# Editing a minibinder against the CBM3 domain of a Bacillus subtilis endoglucanase

The target was the CBM3 domain of Bacillus subtilis endoglucanase: QENGISVQYRAGDGSMNSNQIRPQLQIKNNGNTTVDLKDVTARYWYKAKNKGQNFDCDYAQIGCGNVTHKFVTLHKPKQGADTYLELGFKNGTLAPGASTGNIQLRLHNDDWSNYAQSGDYSFFKSNTFKTTKKITLYDQGKLIWGTEPN

The starting design was a 92-residue minibinder: DKETIENIKKALKTLKEYLGKEAEDAIKVFNKILDILEHGPDKKELKKYLKEGQKYLAILKKGDHSPEVKNSIEFLEYVAKKNIKKLEEEEN

Predicted complex (target, then binder):
């Protein structure tokens, strides 16, 4: 059991090849202190193959207006990733034991070409939420959960 | 192009599942577009159906829709716009 924040993930679209990526996330505070969400970021690591990326928040229990995003292209590709989606939050807190609830996201390339999801670092096919260390969490930019790809 | 055809079919399946009869005209037109794309282009007929498809998509877009339907409409709009642009460039 982790003492800090952790992330649970499921694939809204589990297809190995799809013109969209639909990560669904929950961030949970397993620790003893209140976490300020404005300090928290999450990175979903995948392959964009140098294409422009589009983001939609389909649903968020904390409000889609509270969710921020940016795409960061890696200088050097890593195992299963040339890009990460960085999620952030404008406000809110997680008391000990609390969760953000469900956050449902949707990505597509500018040209709507397919992604090859099966090789993406953060992706795994699951229709139930599972804790994963392949989606990384940061507190004020400092890695506090998970393992970045090599 | 095979991926685009597969994705059009997926989008039409989504529209049928969520909207049923409401999407019938859009589905009929895009099935004609698929037939032309799969069996070789008739550029004048293709352009006609793409423009007709844009009209039906615009009507559907006015409704309040789930993310799945919105995504499908946006994709089909992209397909129509891109193919019309390509056909018009070939005319000039």
């Amino acid at each position: 059991q982790e003492n800090g924040i952790s992330v649970q993930y499921r694939a809204g679209d589990g297809s190995m090849n799809s013109n969209q990526i639909r990560p669904q996330l929950q961030i949970k505070n397993n620790g003893n202190t209140t976490v300020d969400l404005k300090d928290v970021t999450a990175r979903y690591w995948y392959k964009a193959k140098n294409k422009g990326q589009n983001f939609d928040c389909d649903y968020a229990q904390i409000g889609c207006g509270n969710v921020t995003h940016k795409f960061v292209t890696l200088h050097k590709p890593k195992q299963g990733a040339d890009t990460y989606l960085e999620l952030g939050f404008k406000n809110g807190t997680l008391a000990p034991g609390a969760s953000t609830g469900n956050i449902q996201l949707r990505l597509h390339n500018d040209d709507w070409s397919n992604y090859a999801q099966s090789g993406d670092y953060s992706f795994f096919k699951s229709n139930t939420f599972k804790t994963t260390k392949k989606i990384t969490l940061y507190d004020q930019g400092k890695l506090i959960w998970g393992t970045e790809p090599n | 192009d095979k991926e685009t055809i597969e994705n059009i079919k997926k989008a039409l399946k989504t529209l049928k599942e969520y909207l049923g009869k409401e999407a019938e005209d859009a589905i009929k037109v895009f099935n004609k577009i698929l037939d032309i794309l799969e069996h070789g282009p008739d550029k004048k007929e293709l352009k006609k159906y793409l423009k007709e498809g844009q009209k039906y998509l615009a009507i559907l877009k006015k409704g309040d829709h789930s993310p799945e339907v919105k995504n499908s409409i946006e994709f089909l709009e992209y397909v129509a716009k891109k193919n019309i642009k390509k056909l018009e460039e070939e005319e000039n």

All structures and outcomes here were computed, and no experiment stands behind them.

1. The first trial was E68W/N71T/F75W/Y78R, all in the binder's helix 4. Glu68 had formed salt bridges with target Arg22 and Arg106, while Asn71, Phe75 and Tyr78 had rested against target Trp112. The set was predicted to be strongly deleterious. No reliable binding mode remained, perhaps because charge pairing and packing were disturbed together.

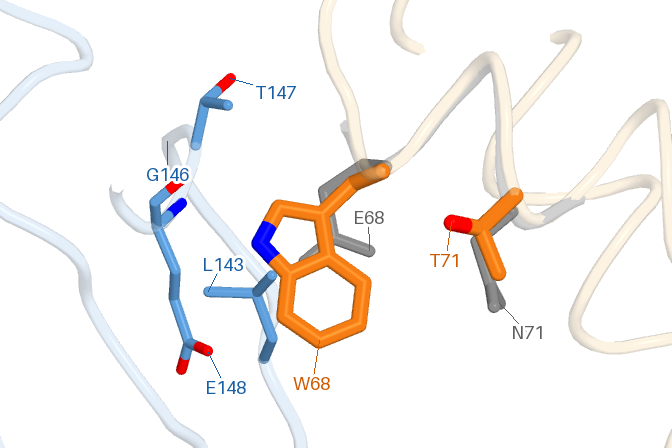
E68W/N71T near target Leu143, Thr147 and Glu148, with the parent overlaid on the new pose, old side chains gray, new ones orange and target residues blue. These views use one predicted model apiece and draw its polar contacts as dashes; the text goes by what most predictions agree on, which may be fewer bonds.

2. Next came E3K/N7R/E45K/H65Y. In helix 1, Glu3 had touched target Asn114 and Asn7 had hydrogen-bonded to it; the other two sites had no stable contact. Predicted affinity decreased sharply, and the binder's placement became uncertain. Long, positive side chains may have fitted poorly beside that target loop.

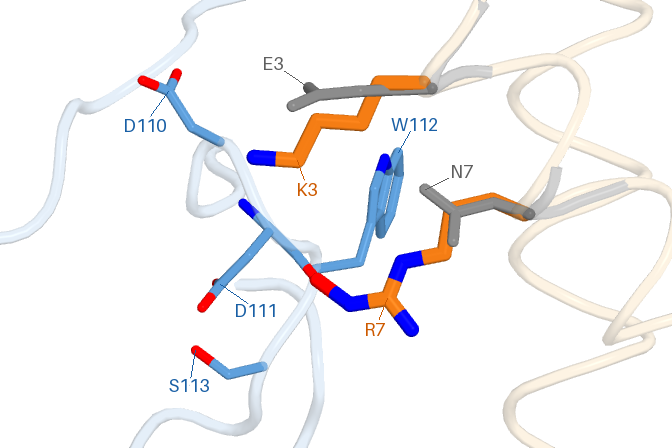
E3K/N7R near target Asp110 to Ser113, with the parent overlaid on the new pose.

3. K10S/P67W/E68Y/N71Y put three aromatics into helix 4. Lys10, in helix 1, had only grazed target Asn17, whereas Pro67 had lain against target Asp58, and Glu68 and Asn71 had both met target Arg106. This was computed to be highly unfavorable. The model gave no dependable complex, possibly through crowding and loss of the acid.

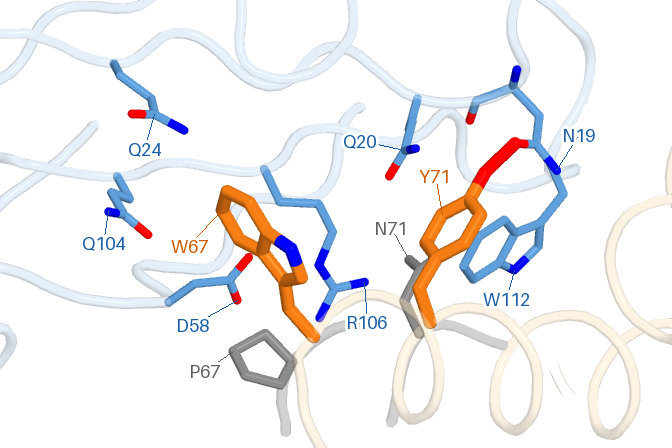
P67W/N71Y among target residues including Asp58, Arg106 and Trp112.

4. N7L/N71H replaced two binder amides. Asn7 had contacted target Asn19 and Asn114, and Asn71 had sat against target Arg106 and Trp112. The pair was predicted to be very harmful, leaving no trustworthy pose. Leucine's side chain cannot hydrogen-bond and histidine is bulkier than asparagine, so either edit could have been responsible.

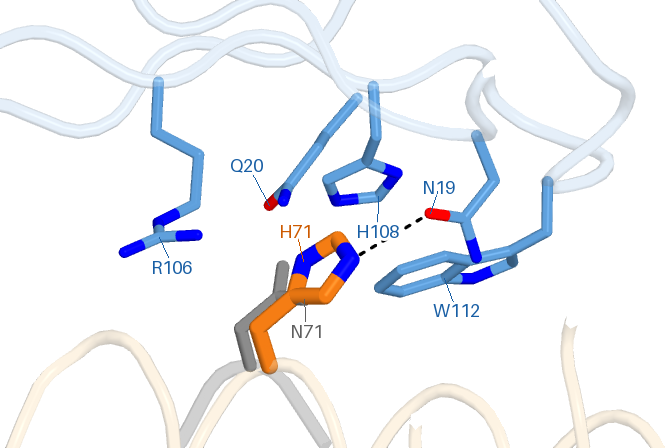
N71H with target Asn19, Gln20, Arg106, His108 and Trp112.

5. N7V/F75L placed aliphatic residues where Asn7 had bonded to target Asn114 and Phe75 had touched target Trp112. A large decrease in predicted affinity followed, with the docking unresolved. Hydrophobicity alone apparently could not replace the amide, the ring, or both.

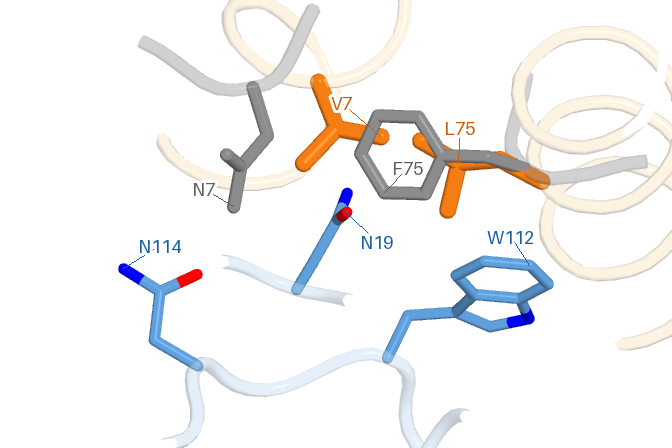
N7V/F75L with target Asn19, Trp112 and Asn114.

6. In V29A/E68S/F75R, Val29 of helix 2 had no lasting target contact, Glu68 had paired with the two target arginines, and Phe75 had leaned on target Trp112. The combination was computed to be very unfavorable. No clear pose emerged; removing an acid and adding a positive charge near those arginines was one plausible cause.

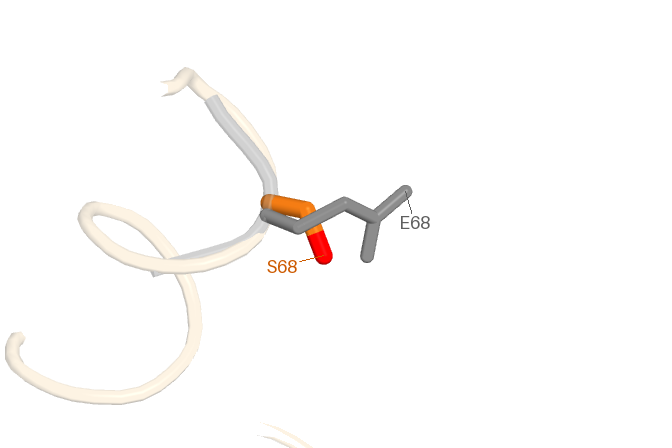
E68S with the parent overlaid on the new pose and no target residue close enough to draw.

7. E68W/N71D removed the acid that had bridged target Arg22 and Arg106, and placed one where Asn71 had met target Arg106 and Trp112. Predicted affinity decreased greatly, and the starting design remained the parent. The binder could not be placed confidently, suggesting that the new acid did not substitute for the old.

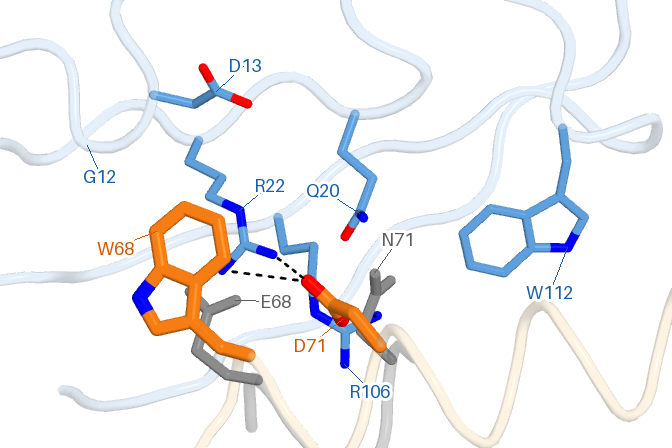
E68W/N71D among target residues including Arg22, Arg106 and Trp112.

8. D1S/K9R/D35K/L46F changed the binder's N-terminus and helices 1 to 3, at sites without stable target contacts. The set was predicted to be beneficial and became the parent. The new residues also stayed off the interface, but binder Lys70 gained a salt bridge to target Asp58, Glu3 a hydrogen bond to the backbone of target Asn114, and Pro67 contact with target Arg22. Meanwhile, binder Asn7 lost contact with target Asn19, and Glu68 its bridge to target Arg106. The edits may have indirectly adjusted how the binder sat.

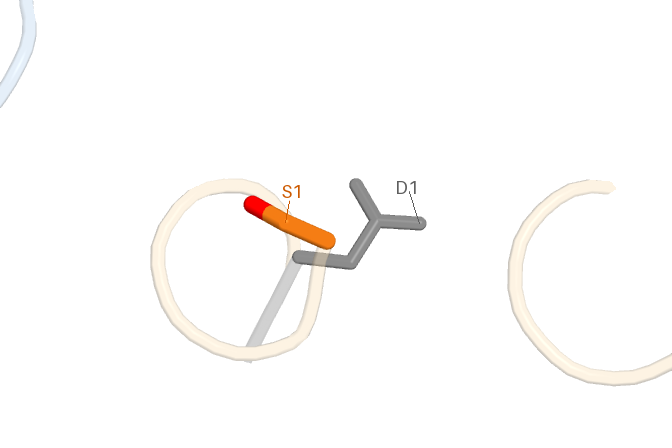
D1S, with no target residue close enough to draw.

9. E6D/I36A shortened side chains in helices 1 and 2, neither of which had engaged the target consistently. Predicted affinity increased, and both edits were carried forward. Neither new residue made a steady contact, so the contacts did not explain the gain.

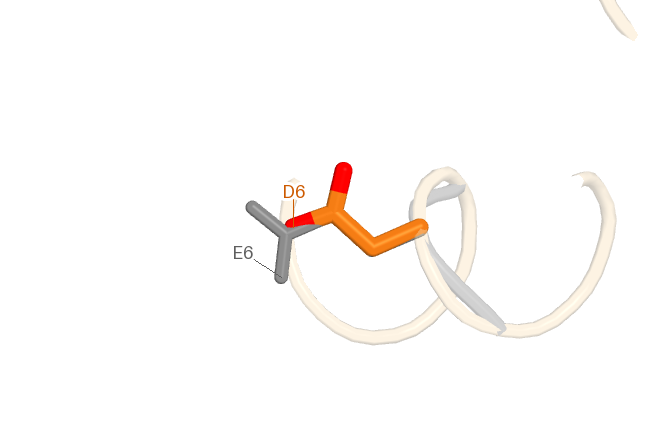
E6D, with no target residue within drawing range.

10. P67S/Y78W returned to helix 4. Pro67 had touched target Arg22 and Asp58, while Tyr78 had lain against target Asp111 and Trp112, hydrogen-bonding to the former's backbone. The pair was predicted to be neutral and was not kept. Ser67 still touched target Arg22 and hydrogen-bonded to Asp58, while Trp78 preserved the packing and bonded to the backbone of target Asp110 instead. Similar contacts seemed to have been exchanged.

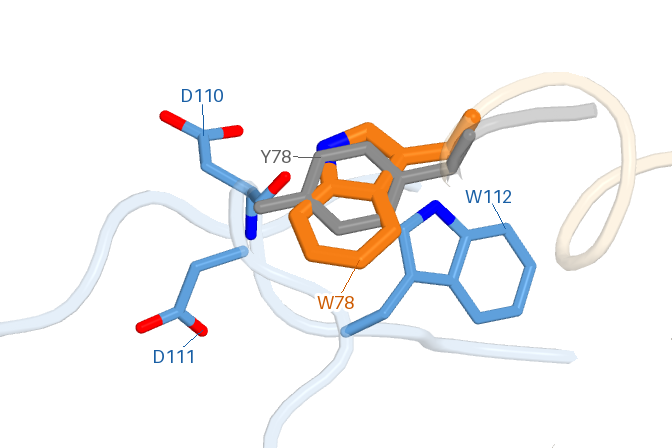
Y78W with target Asp110, Asp111 and Trp112.

11. D6E/K21S/N83Q involved sites in helices 1, 2 and 4 with no regular target partner. It was predicted to be harmless but no help, and the parent stayed. The new residues found no partners either. Because this reversed E6D, it hinted that I36A had mattered more in trial 9, although neither edit was tested alone.

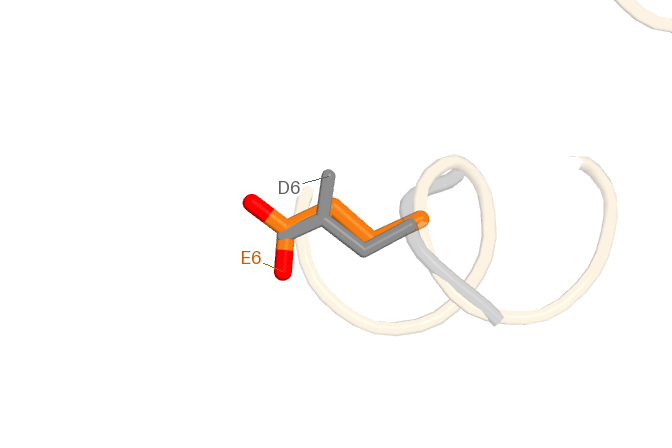
D6E, with no target residue near enough to show.

12. T4V/Y18E/E45K altered helices 1 and 3, again where no persistent target contact existed. It was computed to be favorable and became the parent. The edited sites remained off the interface, while binder Glu68 gained a hydrogen bond to target Gln20 and approached the like-charged target Asp13. That bond may have contributed. E45K had also appeared in trial 2, so it was probably not the main problem there.

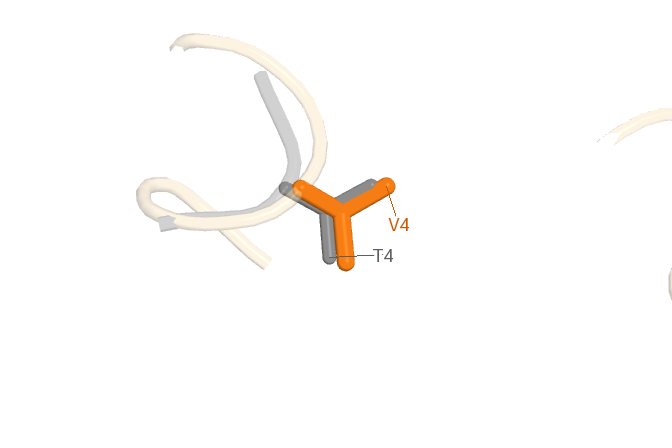
T4V, with no target residue close enough to draw.

13. E3S/E68D/E74Y/Y78W changed four interface residues. Glu3 had bonded to target Asn114, Glu68 to target Gln20 and Arg22, and Tyr78 had touched target Asp111 and Trp112. Glu74 had bridged to target Arg106 and touched Trp112, close to the target's negative Asp56. Predicted affinity was essentially unchanged, and the parent was retained. Asp68 and Trp78 kept their predecessors' contacts, Tyr74 kept only target Trp112, and Ser3 merely brushed target Asn114. Binder Asn7 regained target Asn19, while Asn71 lost a hydrogen bond to target Gln20. Relief of repulsion from target Asp56 may have offset the losses.

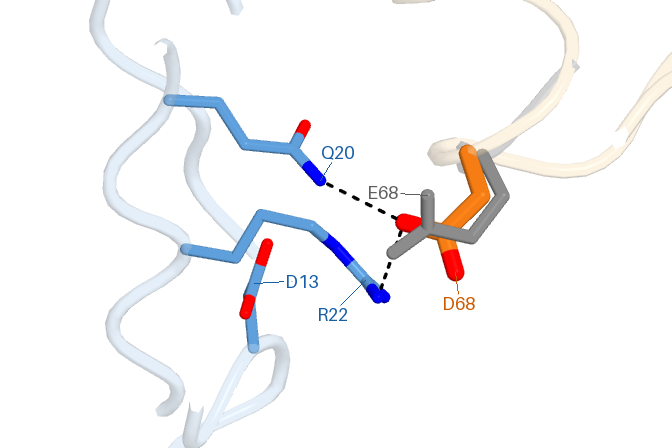
E68D with target Asp13, Gln20 and Arg22.

14. P67Q/E68Y replaced the proline lying against target Arg22 and Asp58, and the acid bonded to target Gln20 and Arg22. The pair was predicted to be strongly deleterious and was dropped. Yet Gln67 hydrogen-bonded to target Arg22 and Asp58, and Tyr68 to target Arg22 and the Gly12 backbone. These bonds apparently could not repay the loss of the salt bridge, the acid's bond to target Gln20, and binder Asn71's bond to target Asn19.

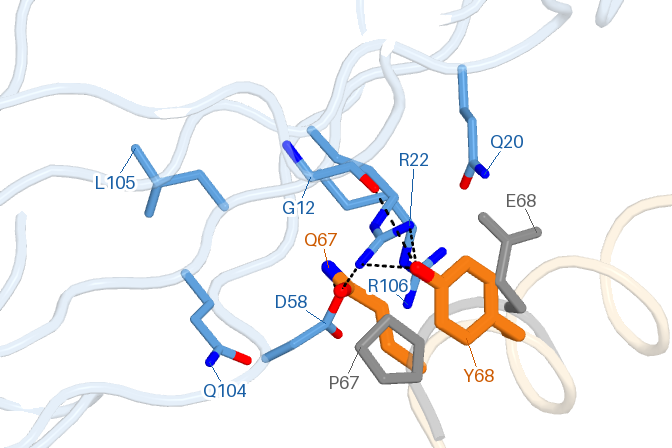
P67Q/E68Y among target residues including Gly12, Gln20, Arg22 and Asp58.

The best design came from trial 12: SKEVIDNIRKALKTLKEELGKEAEDAIKVFNKILKALEHGPDKKKFKKYLKEGQKYLAILKKGDHSPEVKNSIEFLEYVAKKNIKKLEEEEN

It combined D1S/K9R/D35K/L46F, E6D/I36A and T4V/Y18E/E45K. Its interface was modelled confidently and its predicted affinity was far above that of the start, although none of these edited residues steadily touched the target.

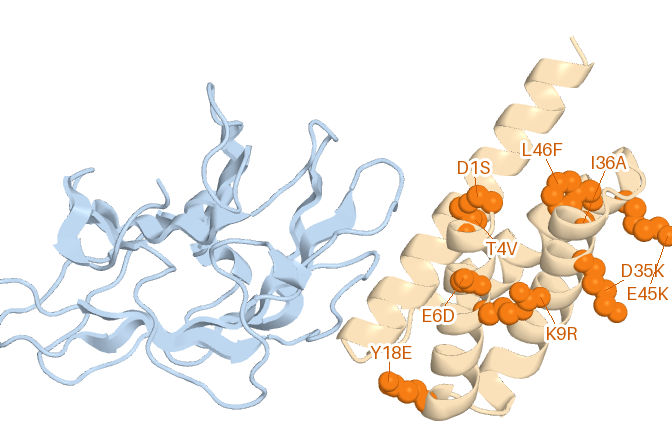
The final complex, with the target pale blue, the binder pale orange and side chains that differ from the start as orange spheres.

The predictions favored a binder whose helix 4 gathered Asn71, Glu74, Phe75 and Tyr78 around target Trp112. They preferred a small, neutral amide at binder position 71, bonding to target Asn19 and Gln20, and phenylalanine at 75. Position 78 accepted tyrosine or tryptophan, and 74 glutamate or tyrosine. An acid at 68, either glutamate or aspartate, paired with target Arg22, while Lys70 paired with target Asp58 and a compact proline or serine suited 67. In helix 1, Asn7 held target Asn114, aided by the apparently more replaceable Glu3.

The predictions disfavored every design that removed the acid at binder position 68 or replaced Asn7, Asn71 or Phe75, though none of those edits was isolated. They favored preserving these residues, avoiding added bulk at 67, 68 and 71, and seeking gains in the supporting scaffold.